Biochemist: What surface does this minibinder cover on its target, Ankryin from Priestia?

Structural biologist: It lies across a helical face that mixes aromatic, aliphatic and charged side chains, and extends over a neighbouring strand and loop. The structures and binding outcomes we are discussing are all computed predictions, not measurements.

Biochemist: Here is the target, which may be one domain of the protein: MIKHEELLSHIEKHVGEIDGSLGEIVPGSDVTVNLHIIKPTEKRECTTLVTTGMSDLPMKGESVDDELQFAELMICLPSTWPITKEELVKPENYWPLGFLRQTAHLPHLFEGWIDEGVIIPNEEPPIPFARNTELSSLLVMRPEKEGLRVFEKNGRMVNFYQLVPLYEDERKLAMKKGSQTLIHKLKKQVDTPHVLDIERKNTAKPFWKIG

And here is the 66-residue starting binder: MTAEELLEKAFKLFNEAGRIFRFIHVILEVLGDYSDEEIKELNEAKNSNLEEGKKTFKEYLEKINQ

Predicted structure:
Amino acid sequence: MIKHEELLSHIEKHVGEIDGSLGEIVPGSDVTVNLHIIKPTEKRECTTLVTTGMSDLPMKGESVDDELQFAELMICLPSTWPITKEELVKPENYWPLGFLRQTAHLPHLFEGWIDEGVIIPNEEPPIPFARNTELSSLLVMRPEKEGLRVFEKNGRMVNFYQLVPLYEDERKLAMKKGSQTLIHKLKKQVDTPHVLDIERKNTAKPFWKIG
Amino acid sequence: MTAEELLEKAFKLFNEAGRIFRFIHVILEVLGDYSDEEIKELNEAKNSNLEEGKKTFKEYLEKINQ
Repeated sequence: MIKHEELLSHIEKHVGEIDGSLGEIVPGSDVTVNLHIIKPTEKRECTTLVTTGMSDLPMKGESVDDELQFAELMICLPSTWPITKEELVKPENYWPLGFLRQTAHLPHLFEGWIDEGVIIPNEEPPIPFARNTELSSLLVMRPEKEGLRVFEKNGRMVNFYQLVPLYEDERKLAMKKGSQTLIHKLKKQVDTPHVLDIERKNTAKPFWKIG
Repeated sequence: MTAEELLEKAFKLFNEAGRIFRFIHVILEVLGDYSDEEIKELNEAKNSNLEEGKKTFKEYLEKINQ
């Protein structure tokens, strides 16, 4: 089995030193999900949140090969995103933490799985994550850092995925044309598609359309 | 209920549980100023929605496999 400290070492090697962690007092599923906070550096100008515990059990809806059964999730916030406890009382600042943790529990609650290209809407129909944004769904992408994407020990592979919040028009584009089309547009049209930006361009709207 | 209706119901129950779960964690980790009884009631509501959601989803799976 892979121990949490081995995953933490993998995370620190490829991302940076963990500077704080938030435990889970009330479990959301058969696993306990902890959040680890990695502060920005001069080389990496984002705050990274990464889970451990999600990979303690295989995802329930596994219909893919054995190499994809275990996962951990991450989300990258701009270095200016408020993360102190005083600021996190505000829903407009907390939602990335809350939805990251909630999403890590989903494949342990029902017959589903998380893999690149999966899109998880906030509610049905989708609603914004907070009052300060129109982002309303989460896209699963592989992390940019190749070395972070998989941790392997004794034939067990833990896959790391990054959550990228989407606009509703982008979710609809992916439903019509496939998630890989959306991922391609994000990488072409957004400077840092892996870092949360509540003011980013909606890549599914025409250039002539205002709003 | 049709399979589509069962799936829709199951996701509504999971989403309600998710809202309660996120609220519990704001209270416990950020605010820190709630009674044990209030957390217990919220956790029971979360678990009730999860259990009904899982049951409904199982019914969905059984229906599509007929």

What does R19Y do, in the binder's first helix?

Structural biologist: It is predicted to bind more weakly than the start. The binder's Arg19 forms a salt bridge with the target's Glu123, and with tyrosine there the binder cannot be placed reliably. Losing the charge pair is a plausible cause. The start remains the working design.

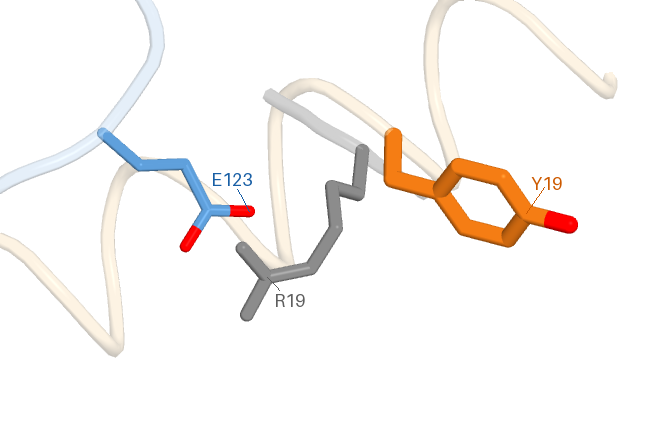
R19Y beside target Glu123, with the old side chain in gray, the new one in orange and the target in blue. Dashes in these pictures mark polar contacts in a single prediction; some don't hold up in repeat predictions, and the text doesn't count them.

Biochemist: And the same swap a turn along, R22Y?

Structural biologist: That comes out about level in the prediction. Binder Arg22 rests against target Gly98, Phe99 and Gln102, and hydrogen bonds to Gln102. Tyrosine meets target Tyr94 instead. Elsewhere, the binder's Phe11 and Asn15 gain contacts while its Phe21 and His25 lose some, so the changes may cancel. Arg22 stays.

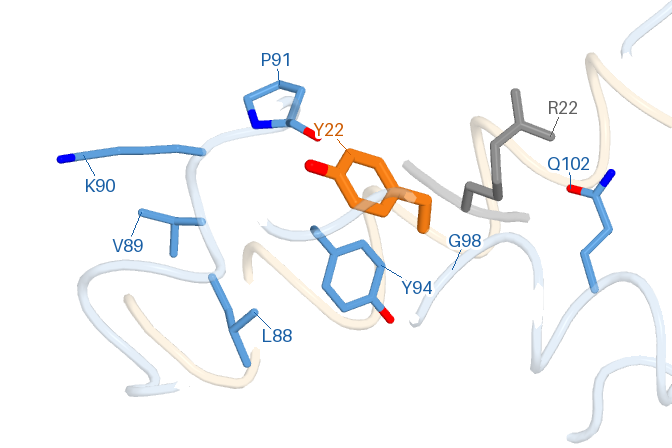
R22Y with target residues including Tyr94, Gly98 and Gln102.

Biochemist: What about F21G, next door?

Structural biologist: The design comes out behind in the prediction. Binder Phe21 spans the target's loop and helical face, touching Gly28, Arg101, Gln102 and His105. Glycine has no side chain to fill that space and also tends to loosen helices. Either could explain why no dependable binding mode emerges, and the mutation is dropped.

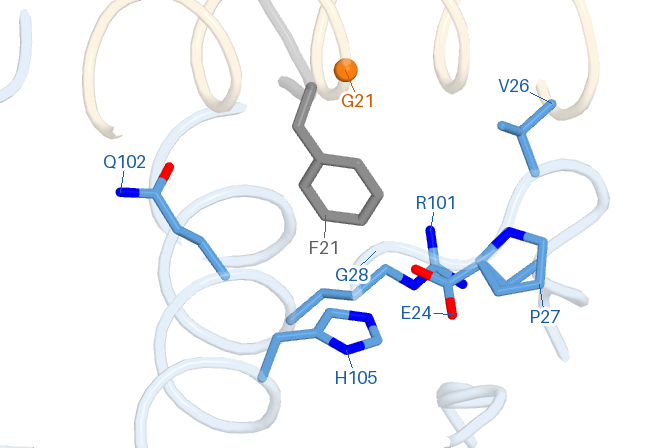
F21G among target Gly28, Arg101, Gln102 and His105.

Biochemist: How does L50F fare, on the second helix?

Structural biologist: It is predicted to bind far more tightly. Binder Leu50 touches target Leu109, whereas phenylalanine reaches Phe110 as well. The larger ring probably covers this hydrophobic patch more fully. Contacts shift elsewhere too: binder Phe21 trades target Gln102 for Val26, and binder His25 loses a hydrogen bond to target Arg101. This becomes the working design.

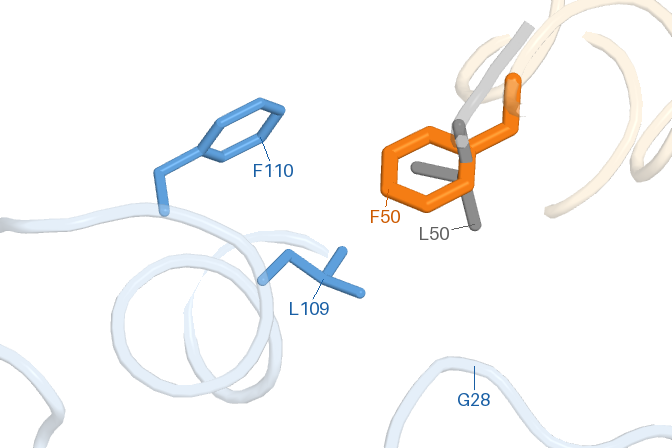
L50F with target Gly28, Leu109 and Phe110.

Biochemist: With Phe50 in place, what happens with E29K in the first helix?

Structural biologist: Predicted binding is weaker. Binder Glu29 lies against target Leu22 and forms a salt bridge with Arg101, while lysine finds no lasting partner. A positive side chain cannot pair with that arginine and may be repelled by it. The working design is unchanged.

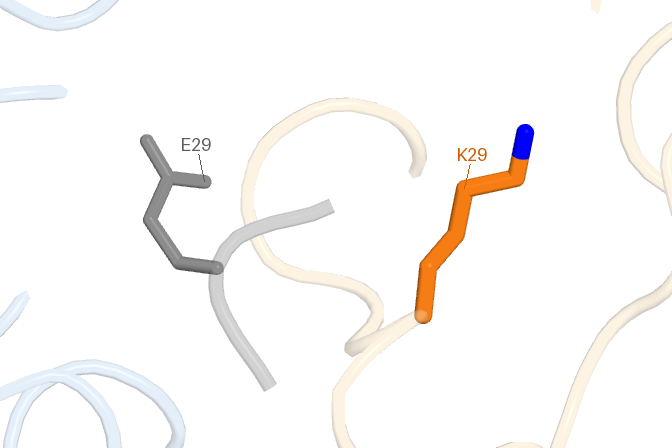
E29K, with the old binder laid onto the new pose and no target residue near enough to draw.

Biochemist: And F21N?

Structural biologist: That falls far behind in the prediction. In the working design, Phe21 nestles among target Val26, Gly28, Arg101 and His105. With asparagine, the binder's placement becomes uncertain. Taken with glycine, this suggests that the site needs a broad nonpolar side chain, so Phe21 stays.

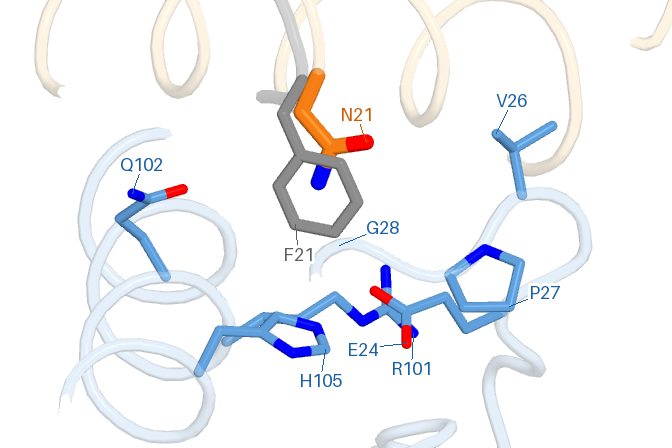
F21N among target Val26, Gly28, Arg101 and His105.

Biochemist: What does E29D give?

Structural biologist: A design predicted to bind more tightly. Aspartate keeps the glutamate's contact with target Leu22 and its salt bridge to Arg101, and adds packing and a hydrogen bond with target Tyr94. Binder Val30 also regains a contact with that tyrosine. The shorter side chain seems to hold the carboxylate where it can serve both polar partners. Asp29 joins Phe50 in the working design.

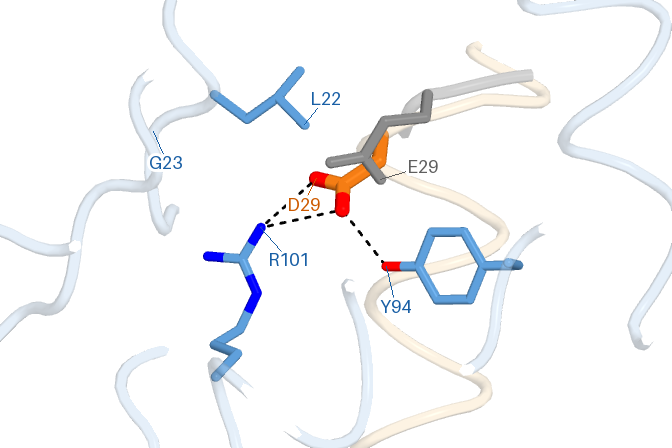
E29D with target Leu22, Tyr94 and Arg101.

Biochemist: What about F14I and D29L together, both in the first helix?

Structural biologist: The pair is predicted to bind far more weakly. Binder Ile14 still touches target Phe110, as Phe14 does. Binder Leu29 remains against target Tyr94 but loses the hydrogen bond to it, the Arg101 salt bridge and the Leu22 contact. I suspect the missing carboxylate, though neither mutation is seen alone. Both are discarded.

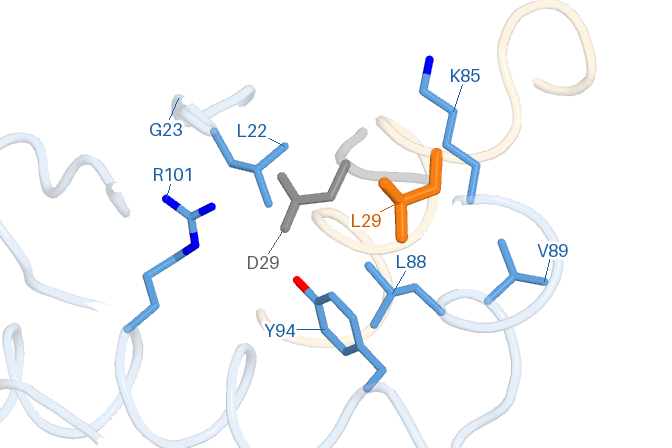
D29L with target residues including Leu22, Tyr94 and Arg101.

Biochemist: How does N43D compare, on the second helix?

Structural biologist: Predicted binding is essentially unchanged. Asparagine and aspartate both lean on the target's Val26, and the new charge finds no partner. Binder Leu28 picks up a contact with the same valine, to no evident benefit. The working design stays as it is.

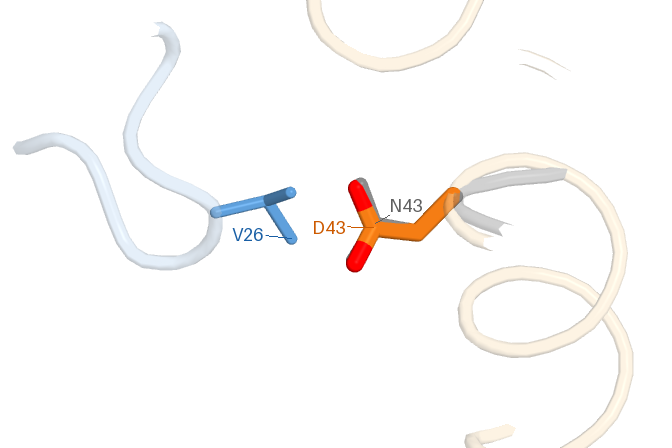
N43D beside target Val26.

Biochemist: And R22F?

Structural biologist: It comes out far behind in the prediction. The ring sits against target Tyr94, Trp95, Gly98 and Phe99, but gives up the arginine's hydrogen bond to Gln102, which now bonds to the backbone of binder Gly18. Tyrosine loses that same bond at no clear cost, albeit in the starting binder, so the contacts don't explain this large drop. Arg22 is retained.

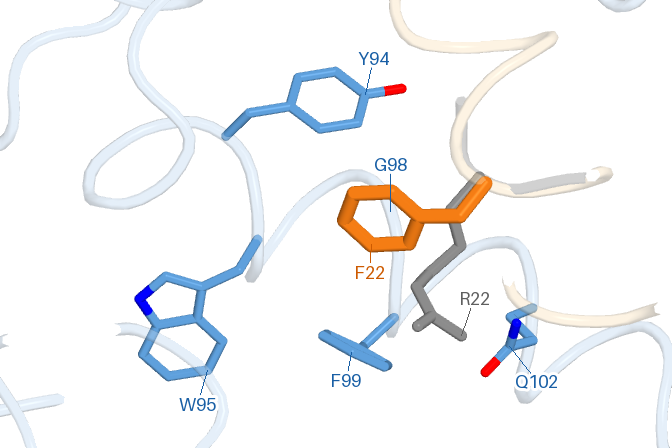
R22F with target Tyr94, Trp95, Gly98, Phe99 and Gln102.

Biochemist: What does H25D do, a turn further along?

Structural biologist: The binder is predicted to bind much more weakly. Its His25 lies against target Glu24 and Arg101, hydrogen bonds to the backbone of target Val26, and bonds through its own backbone to Tyr94. The aspartate version has no trustworthy placement. A short acid may fail to bridge that gap, and may be repelled by Glu24. Histidine stays.

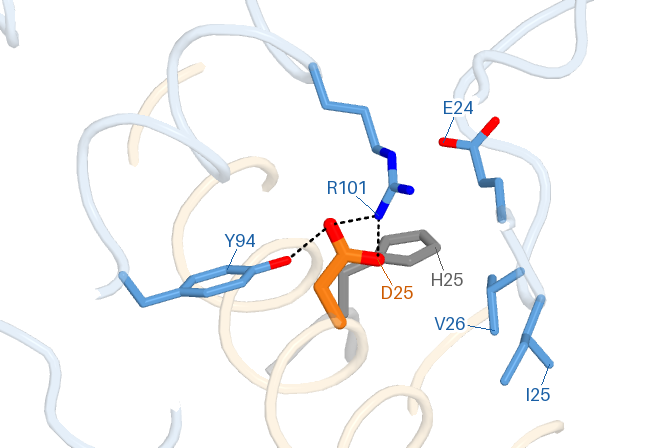
H25D with target Glu24, Val26, Tyr94 and Arg101.

Biochemist: How about L28N with N43I, one on each helix?

Structural biologist: Together they come out behind in the prediction. Binder Asn28 keeps the leucine's contact with target Ile25 and adds a hydrogen bond to the backbone of Gly23. Binder Ile43 touches target Val26, just as asparagine does. Meanwhile binder His25 loses its bond to that valine's backbone. These contacts give no clear cause, and I can't separate the mutations. Neither is kept.

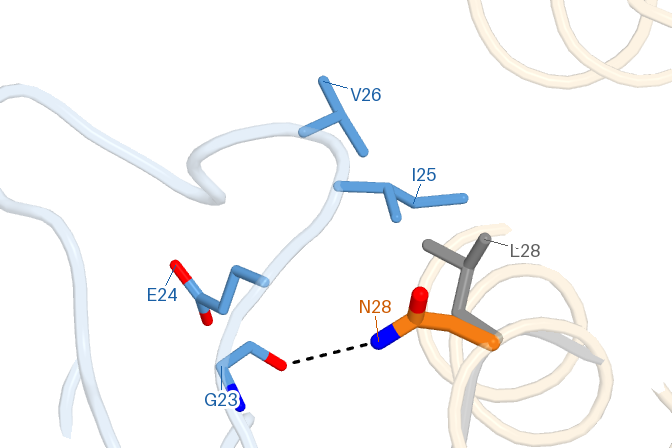
L28N beside target Gly23, Glu24, Ile25 and Val26.

Biochemist: And R22K with I39R?

Structural biologist: Predicted binding is far weaker, and the binder's position is too uncertain to read new contacts. Lysine keeps the charge of binder Arg22 but may not reproduce its fit against target Gly98, Phe99 and Gln102. Binder Ile39, on the second helix, only grazes target Val26, so arginine there could bring a bulky charge near a nonpolar spot. Either might be responsible, and both are dropped.

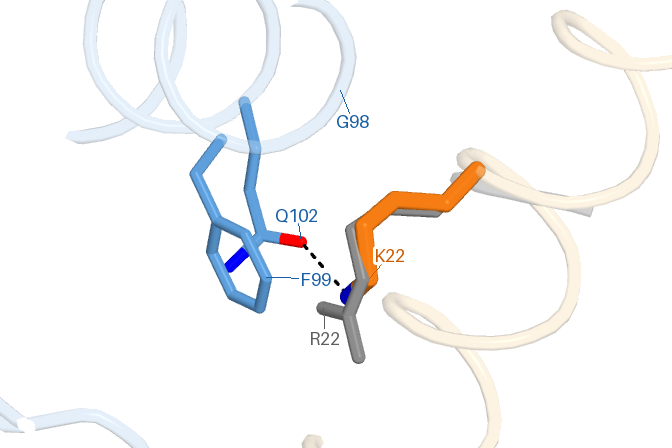
R22K with target Gly98, Phe99 and Gln102.

Biochemist: What about L28G with N43D?

Structural biologist: That design comes out ahead in the prediction. Binder Leu28 presses on target Ile25, whereas glycine hardly reaches it, and binder Asp43 keeps the contact with target Val26. The binder's Ile24 now meets target Ile25, and its His25 moves a hydrogen bond from the backbone of target Val26 to that of Ile25. Since N43D alone is neutral in the same working design, the gain points to L28G, by itself or in concert with Asp43. Removing the side chain may let the target's loop settle differently. Both mutations enter the working design.

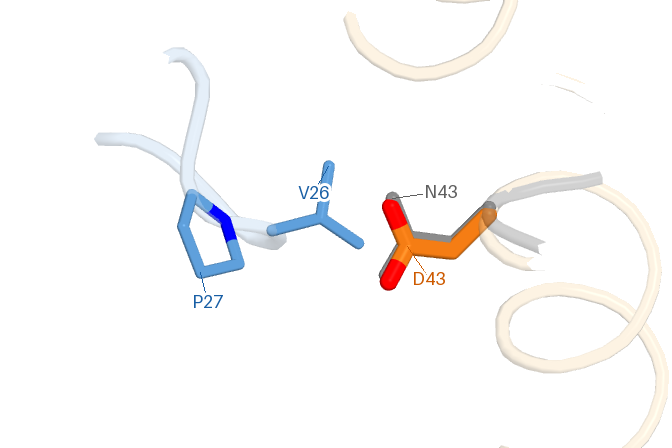
N43D beside target Val26 and Pro27.

Biochemist: How do F11H and H25S fare together, in the first helix?

Structural biologist: They are predicted to bind far more weakly. Binder position 11 makes no persistent contact with either side chain. Binder Ser25 gives up the histidine's packing on target Glu24 and Arg101 and its bonds to Ile25 and Tyr94, making only a backbone hydrogen bond to Arg101. Binder Asp29 also loses its hold on Tyr94 and Arg101. That makes H25S the likelier cause, though F11H could affect the binder's own fold. Neither is carried forward.

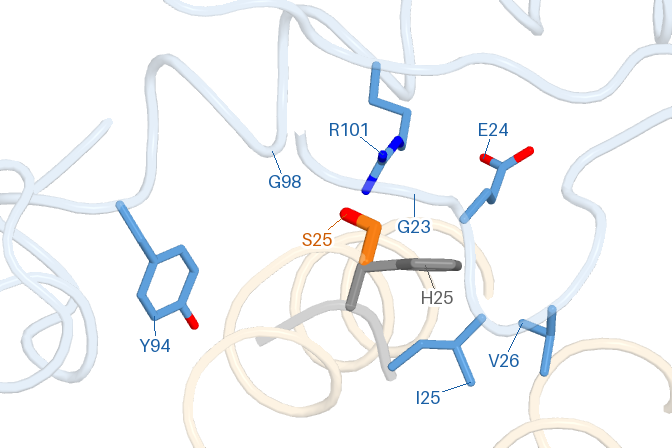
H25S with target residues including Glu24, Ile25, Tyr94 and Arg101.

Biochemist: Which design is best overall?

Structural biologist: The one carrying L28G, E29D, N43D and L50F. It is predicted to bind far more tightly than the start, and its interface is modelled with confidence. Its sequence is: MTAEELLEKAFKLFNEAGRIFRFIHVIGDVLGDYSDEEIKELDEAKNSNFEEGKKTFKEYLEKINQ

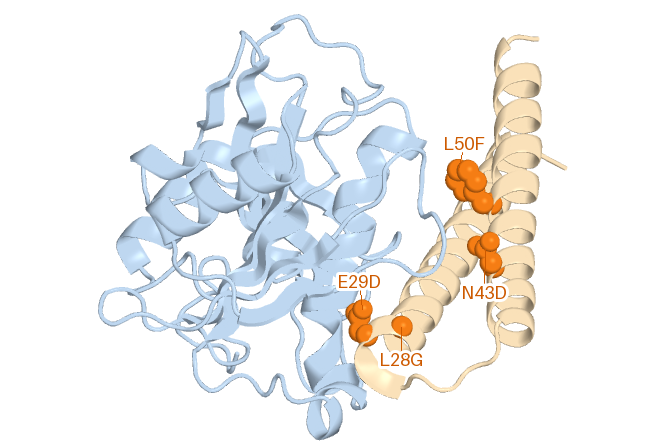
The final complex, with the target in pale blue, the binder in pale orange and the side chains that differ from the start as orange spheres.

Biochemist: So what does this target want from a binder?

Structural biologist: The predictions favor phenylalanine at binder position 21, between the target's loop and helical face, and at 50, over target Leu109 and Phe110. They favor histidine at 25, bonding to the loop's backbone, and an acid at 29, preferably aspartate, to engage target Arg101 and Tyr94. Arginine suits position 19, opposite target Glu123, and position 22, beside target Gln102, although tyrosine at 22 is tolerated in the starting binder. Glycine at 28 is favored alongside aspartate at 43, a position where asparagine and aspartate otherwise look equivalent.

They disfavor small or polar replacements at binder position 21, aspartate at 25, lysine at 29, tyrosine at 19 and phenylalanine at 22. Serine at 25 and leucine at 29 look unfavorable too, though each appears only with another mutation. Extra hydrophobic contact is no guarantee: a phenylalanine that greatly improves predicted binding at 50 greatly weakens it at 22.